The target is a bacterial DUF302 domain-containing protein.

Target sequence: MRLYLLEDFTSDQITAITSRLNEMELAGAMEGIYWLPCPQELLSDVQKDHTEECGPHCMAVEINGTELRMELLVRARNKLRCECVSYASPELRAHMIKYIDDMLTELDIYV

Starting nanobody, numbered sequentially along the chain: QVQLVESGGGLVQPGRSLRLSCAASGYTLKYKVIAWYRQAPGKQRELVASIGKYIGPSYADSVKGRFTISRDNGKNTVYLQMNSLKPEDTAVYYCNVQLKDYWGQGTQVTVSS

Every structure and outcome here comes from prediction, and nothing was measured in the lab.

## Round 1: S58G + K100Q

The binder's S58 (CDR2) rests against target P39 and E41, and its K100 (CDR3) against target E25. What happens when one loses its side chain and the other its charge?

Result: The pair ranks far worse, with no reliable binding pose. Either replacement could be responsible.

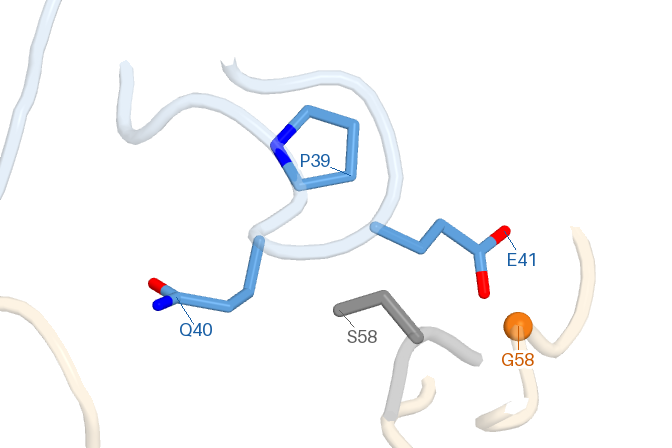
S58G beside target P39, Q40 and E41, with the old side chain gray, the new orange and the target blue. In every panel, a dashed line is a polar contact in that particular model; the text goes by what most predictions agree on, which may be fewer bonds.

## Round 2: Y31L + V33I

In CDR1, Y31 contacts target R20, E23 and M24, while V33 meets target P37. How do aliphatic replacements fare?

Result: This design ranks better and becomes the template. L31 keeps E23 and M24, I33 keeps P37, and binder L99 gains target L26, though binder K32 loses its hydrogen bond to E23. A snugger nonpolar fit may explain it.

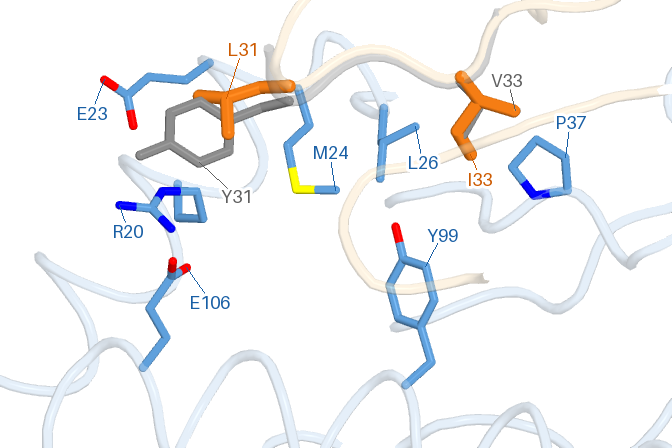
Y31L + V33I near target E23, M24 and P37.

## Round 3: L31E + G56T

Binder L31 lies against target E23 and M24, and G56 (CDR2) has no steady partner. What do polar side chains do here?

Result: Predicted binding is far worse. E31 brings a negative charge close to E23, a plausible source of repulsion. T56 only grazes target H95 and may share the blame.

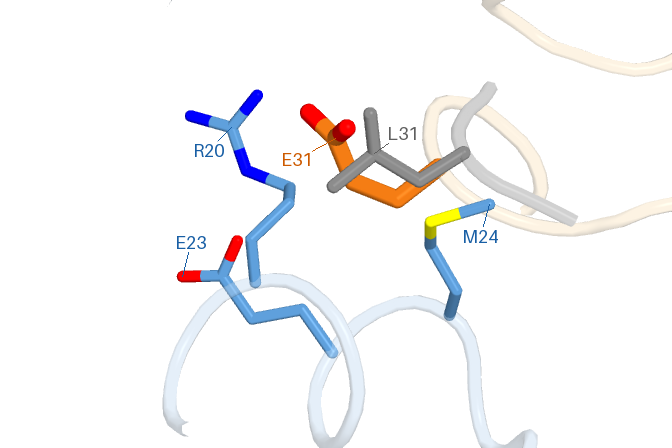
L31E with target R20, E23 and M24.

## Round 4: Y54P + K100N

Binder Y54 (CDR2) hydrogen-bonds to target R20 and E106 and nestles among M24, Y99, D102 and M103. Binder K100 forms a salt bridge with target E25. Can proline and asparagine stand in?

Result: The variant ranks far lower and cannot be placed dependably. It gives up both a ring and a charge, so the cause is ambiguous.

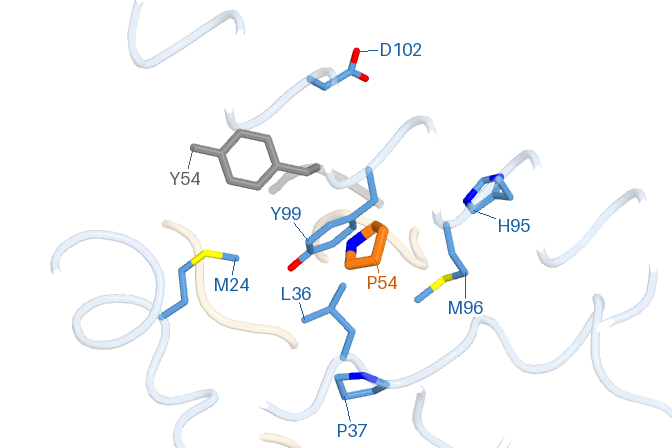
Y54P laid onto the earlier pose, near target M24, Y99 and D102.

## Round 5: Y54L

How does leucine alone handle Y54's two hydrogen bonds and broad contact with the target helices?

Result: It is predicted to be very harmful, leaving no trustworthy pose. A greasy side chain is apparently not enough.

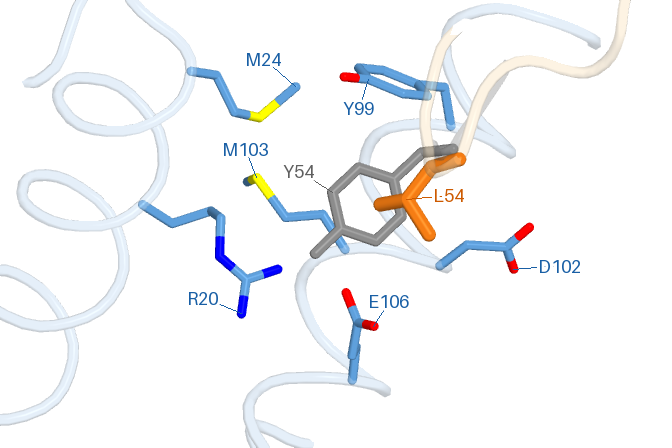
Y54L among target R20, M24, Y99 and E106.

## Round 6: Y59S

Binder Y59 (CDR2) hydrogen-bonds to target E41 through its own backbone. Does its side chain matter?

Result: Serine ranks worse. It hardly reaches E41, and binder S58 loses target P39. The ring may hold this stretch of backbone in position.

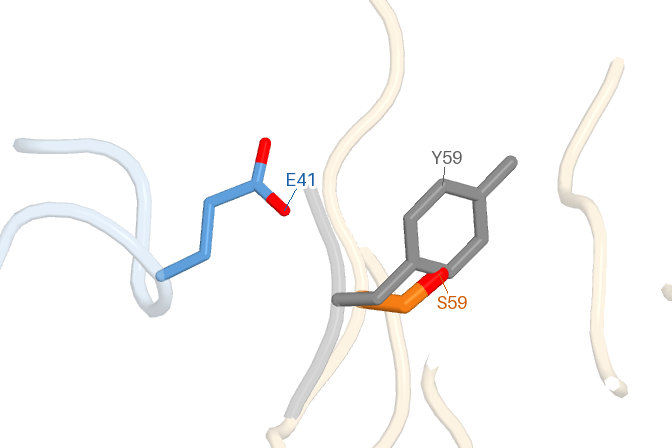
Y59S next to target E41.

## Round 7: Y54N + I55E

Beside Y54 and its helical site, binder I55 touches target P39, M96 and Y99. What if both turn small or charged?

Result: A much weaker binder is expected, and no convincing pose emerges. Losing the tyrosine could suffice, which leaves E55's effect unknown.

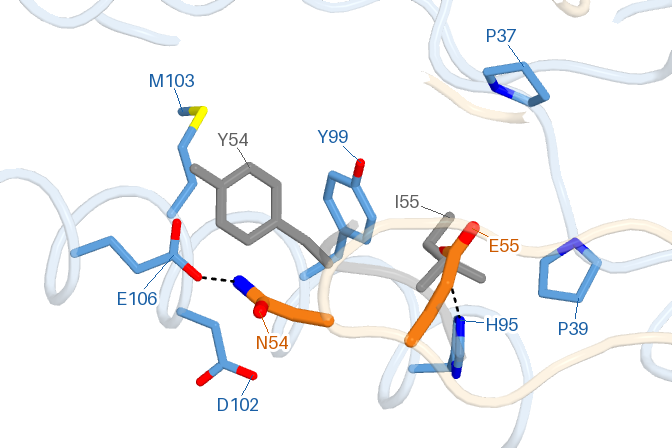
Y54N + I55E near target P39, Y99 and E106.

## Round 8: I55Q + Q98I

Binder I55 contacts target P39, M96 and Y99, while Q98 (CDR3) just brushes target P37 and P56. What comes of swapping their residue types?

Result: The swap ranks higher and is carried forward. Q55 retains P39 and Y99, and I98 settles against both prolines. Their nonpolar rings probably suit isoleucine, though neither replacement is tested alone.

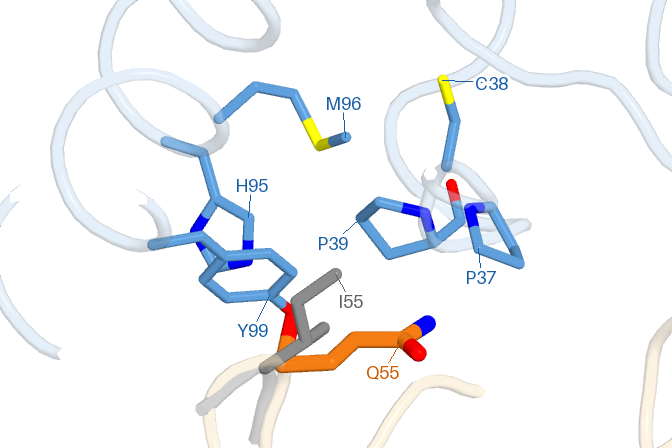
I55Q near target P39, M96 and Y99.

## Round 9: I33F + Y54N

Binder I33 touches only target P37, whereas Y54 reaches six target residues. Can bulk move from one position to the other?

Result: The design ranks far worse. F33 spreads across target M24, L26, L36, P37 and Y99, but N54 keeps only a hydrogen bond to E106, and the pose shifts. The added contacts do not seem to make up for the tyrosine.

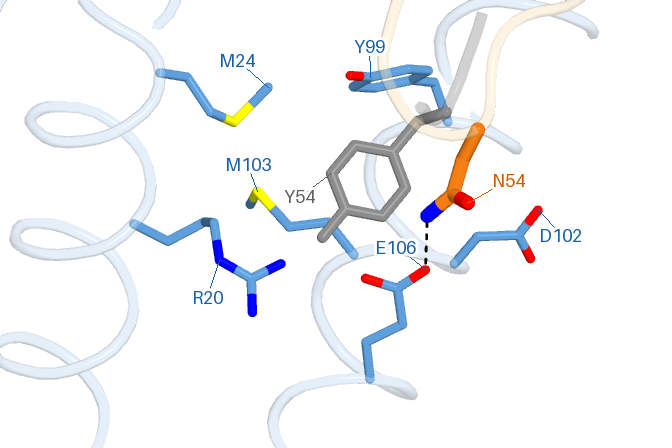
Y54N with target R20, Y99 and E106.

## Round 10: L31Y + Q55I

Binder L31 now meets target R20, E23 and M24, and Q55 meets P39 and Y99. How do the starting residues compare?

Result: They are predicted to bind worse. Y31 lacks M24, I55 trades P39 for H95, and binder I98 loses target P56. At least one of L31 and Q55 therefore seems to contribute.

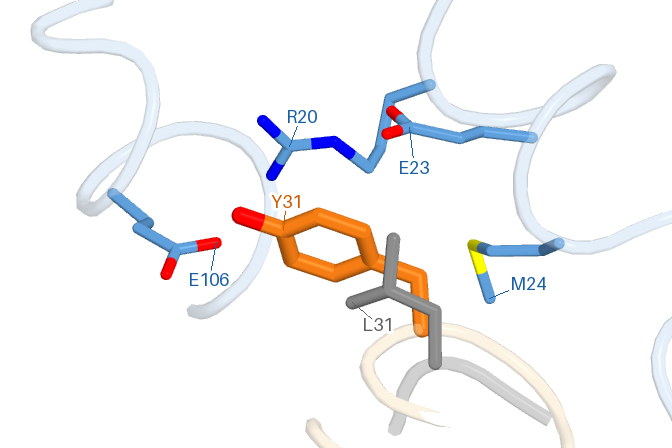
L31Y beside target R20, E23 and M24.

## Round 11: L31P + S58Y

Binder L31 leans on the target's R20–M24 helix, and S58 hydrogen-bonds to the backbone of target Q40 and E41. How are two rings received?

Result: The ranking drops sharply, with no credible pose. Proline may distort CDR1, or tyrosine may crowd a close backbone contact.

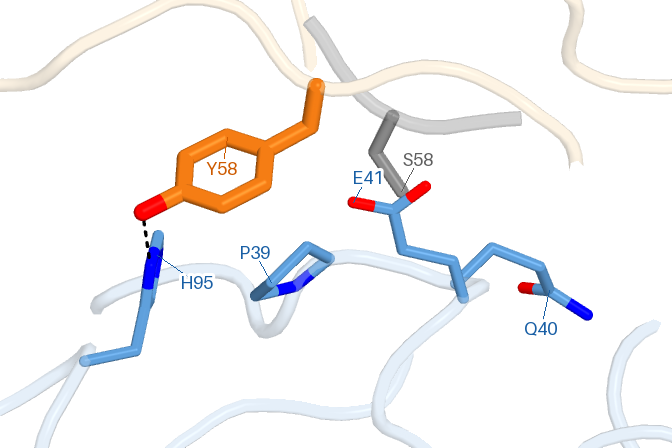
S58Y near target P39, Q40 and E41.

## Round 12: Y27T

Binder Y27 (CDR1) lies against target E25 and hydrogen-bonds to it. What does the smaller threonine do?

Result: It is predicted to be helpful and joins the template. T27 scarcely contacts E25, but binder K32 gains a salt bridge to it. Removing the ring may let the lysine pair with this acid.

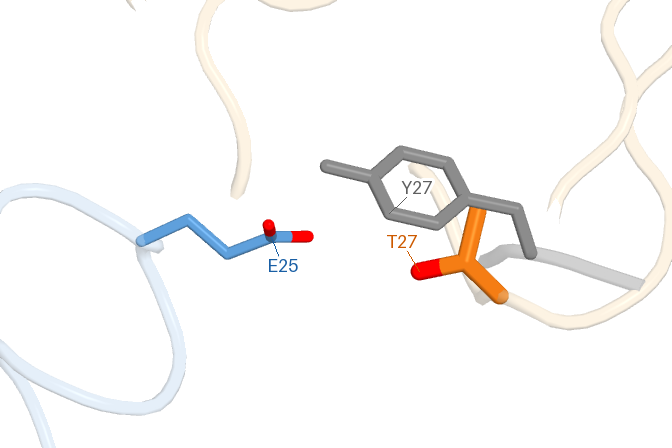
Y27T beside target E25.

## Round 13: Y54L + Q55N

Y54 still fills its helical site, and binder Q55 hydrogen-bonds to the backbone of target P37. What if both are shortened?

Result: This pair ranks far lower. L54 touches target Y99, D102, M103 and E106 but loses M24 and both hydrogen bonds, while N55 bonds to H95 instead. Round 5 suggests the leucine could account for the drop.

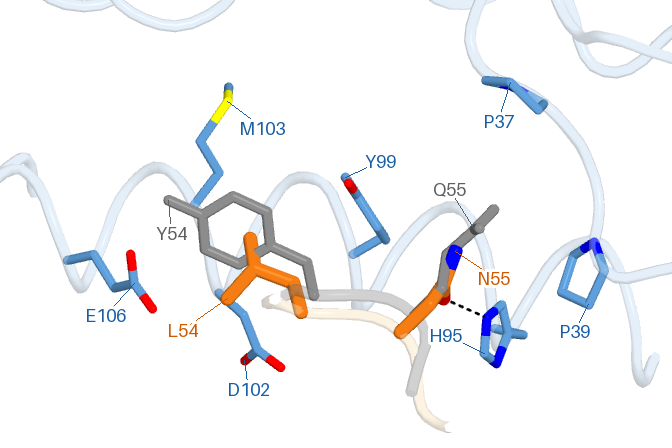
Y54L + Q55N near target H95, Y99 and E106.

## Round 14: K32E

Binder K32 bridges to target E25, touches M24 and hydrogen-bonds to the E23 backbone. How much does its charge matter?

Result: Reversing it is predicted to be very harmful, and the pose becomes uncertain. Glutamate is likely repelled by E23 and E25.

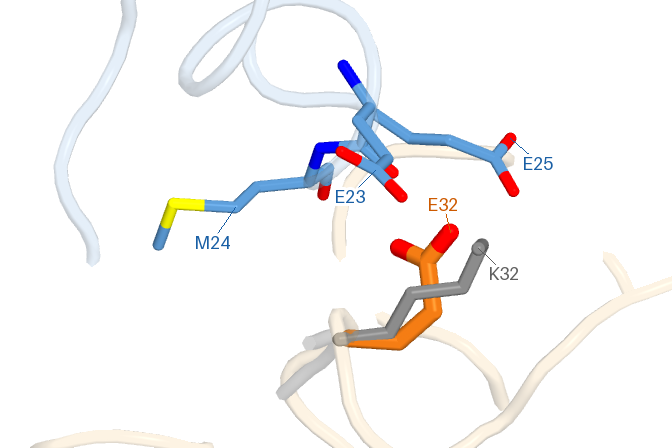
K32E laid onto the earlier pose, with target E23, M24 and E25.

## Round 15: Y54F + Q55D

Y54 hydrogen-bonds to target R20 and E106, and Q55 to the target P37 backbone. What follows from dropping a hydroxyl and adding an acid?

Result: The variant is expected to be a far weaker binder. F54 preserves the ring's contacts, but all three hydrogen bonds vanish. This hints that the hydroxyl matters, although D55 may also be costly.

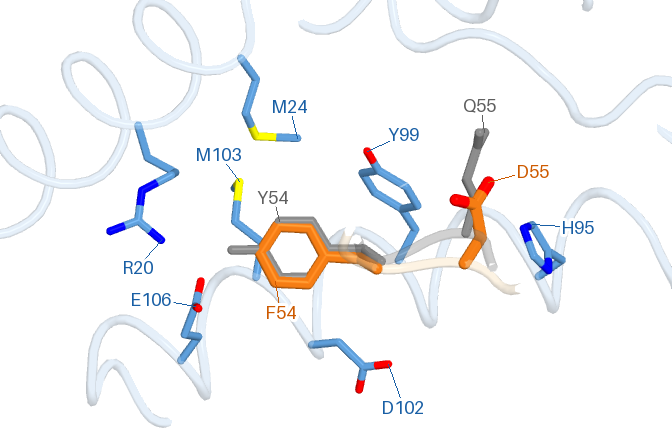
Y54F + Q55D among target R20, Y99 and E106.

## Round 16: Y54D

Y54's site includes the target's basic R20 and acidic D102 and E106. How does aspartate fit there?

Result: It ranks far worse. D54 loses the tyrosine's contacts and sits near the like charge of E106, probably adding repulsion to an emptied site.

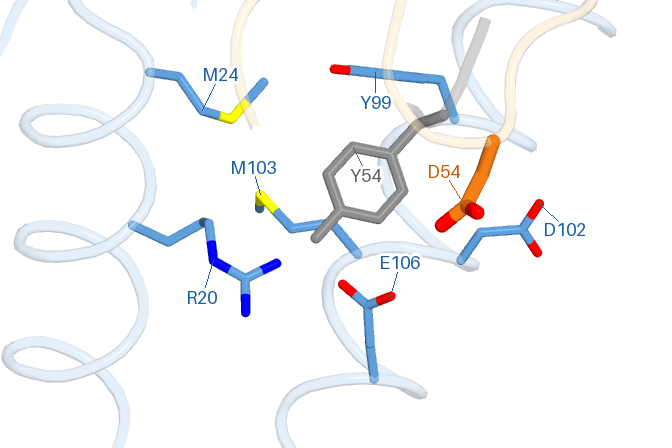
Y54D near target R20, D102 and E106.

## Round 17: K53R + S58D

Binder K53 (CDR2) forms a salt bridge with target E106, close to R20, and S58 touches target P39 and E41. What do arginine and aspartate bring?

Result: The pair is predicted to bind better and becomes the template. R53 keeps the bridge, and D58 hydrogen-bonds to the backbone of target Q40 and E41. Backbone NH groups at a helix start often welcome aspartate, perhaps offsetting E41's nearby charge, but R53 could also be responsible.

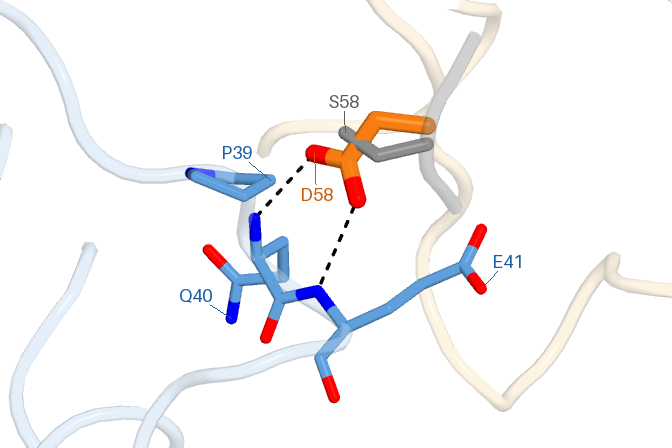
S58D with target P39, Q40 and E41.

## Round 18: D58E + Y102W

Binder D58 bonds to the target's Q40 and E41 backbone, and binder Y102 (CDR3) hydrogen-bonds to target E25. What if both grow?

Result: The design ranks much lower. E58 keeps only the Q40 bond, W102 touches E25 without a hydrogen bond, and binder K32 loses its salt bridge. Either site may need a more exact fit.

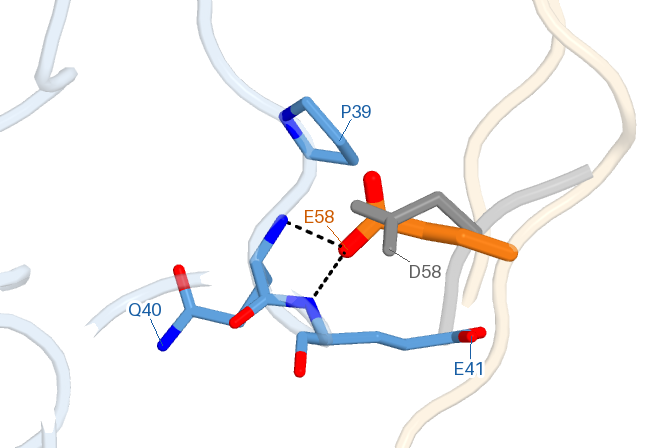
D58E with target P39, Q40 and E41.

## Round 19: D58T + Y102F

D58 holds the same target backbone, and Y102 the same target E25. How do less polar replacements compare?

Result: Predicted binding is again far worse. T58 touches P39 and E41 without the backbone bonds, and F102 nearly loses E25. The missing hydrogen bonds are a likely cause, though the two sites cannot be separated.

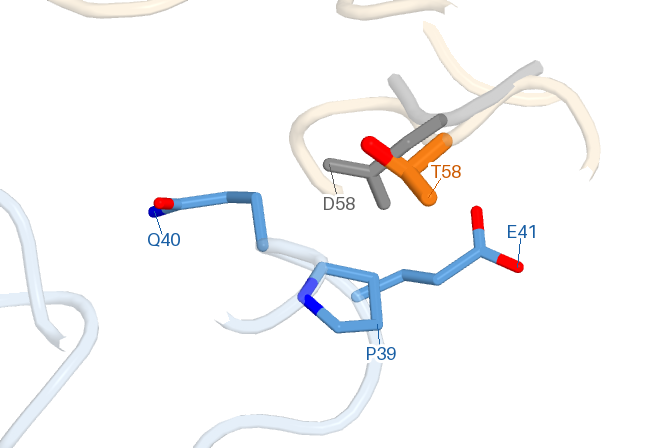
D58T with target P39, Q40 and E41.

## What this target wants

The best design comes from round 17. It carries Y27T + Y31L + V33I + K53R + I55Q + S58D + Q98I and ranks far better than the start, with a confidently predicted interface.

Final sequence: QVQLVESGGGLVQPGRSLRLSCAASGTTLKLKIIAWYRQAPGKQRELVASIGRYQGPDYADSVKGRFTISRDNGKNTVYLQMNSLKPEDTAVYYCNVILKDYWGQGTQVTVSS

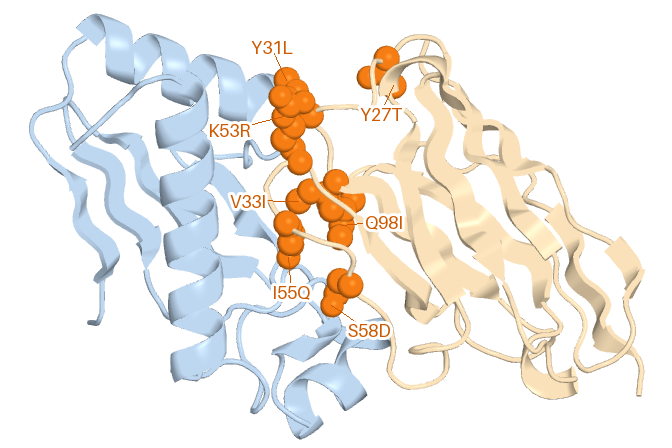
The final complex, with the target pale blue, the binder pale orange and the changed side chains as orange spheres.

Above all, the predictions favor tyrosine at binder position 54, with its ring between the target helices and hydrogen bonds to R20 and E106. Every design that replaces it ranks far worse.

Around target E25, they favor positive charges and hydrogen-bond donors: binder K32, K100 and Y102, with the smaller threonine at 27. Along the target's P37 patch, they favor the binder's aliphatic I33, I98 and L99. At target P39–E41, the best design uses a short aspartate at 58, with Y59 retained. Binder L31, Q55 and R53, the last paired with target E106, complete the arrangement. Only positions 27, 32, 54 and 59 are tested singly, so the other preferences are less certain.

The predictions argue against acids at binder positions 32 and 54, and probably 31, where they face target glutamates. They also disfavor shrinking Y59 and giving up the hydrogen bonds made by D58 and Y102.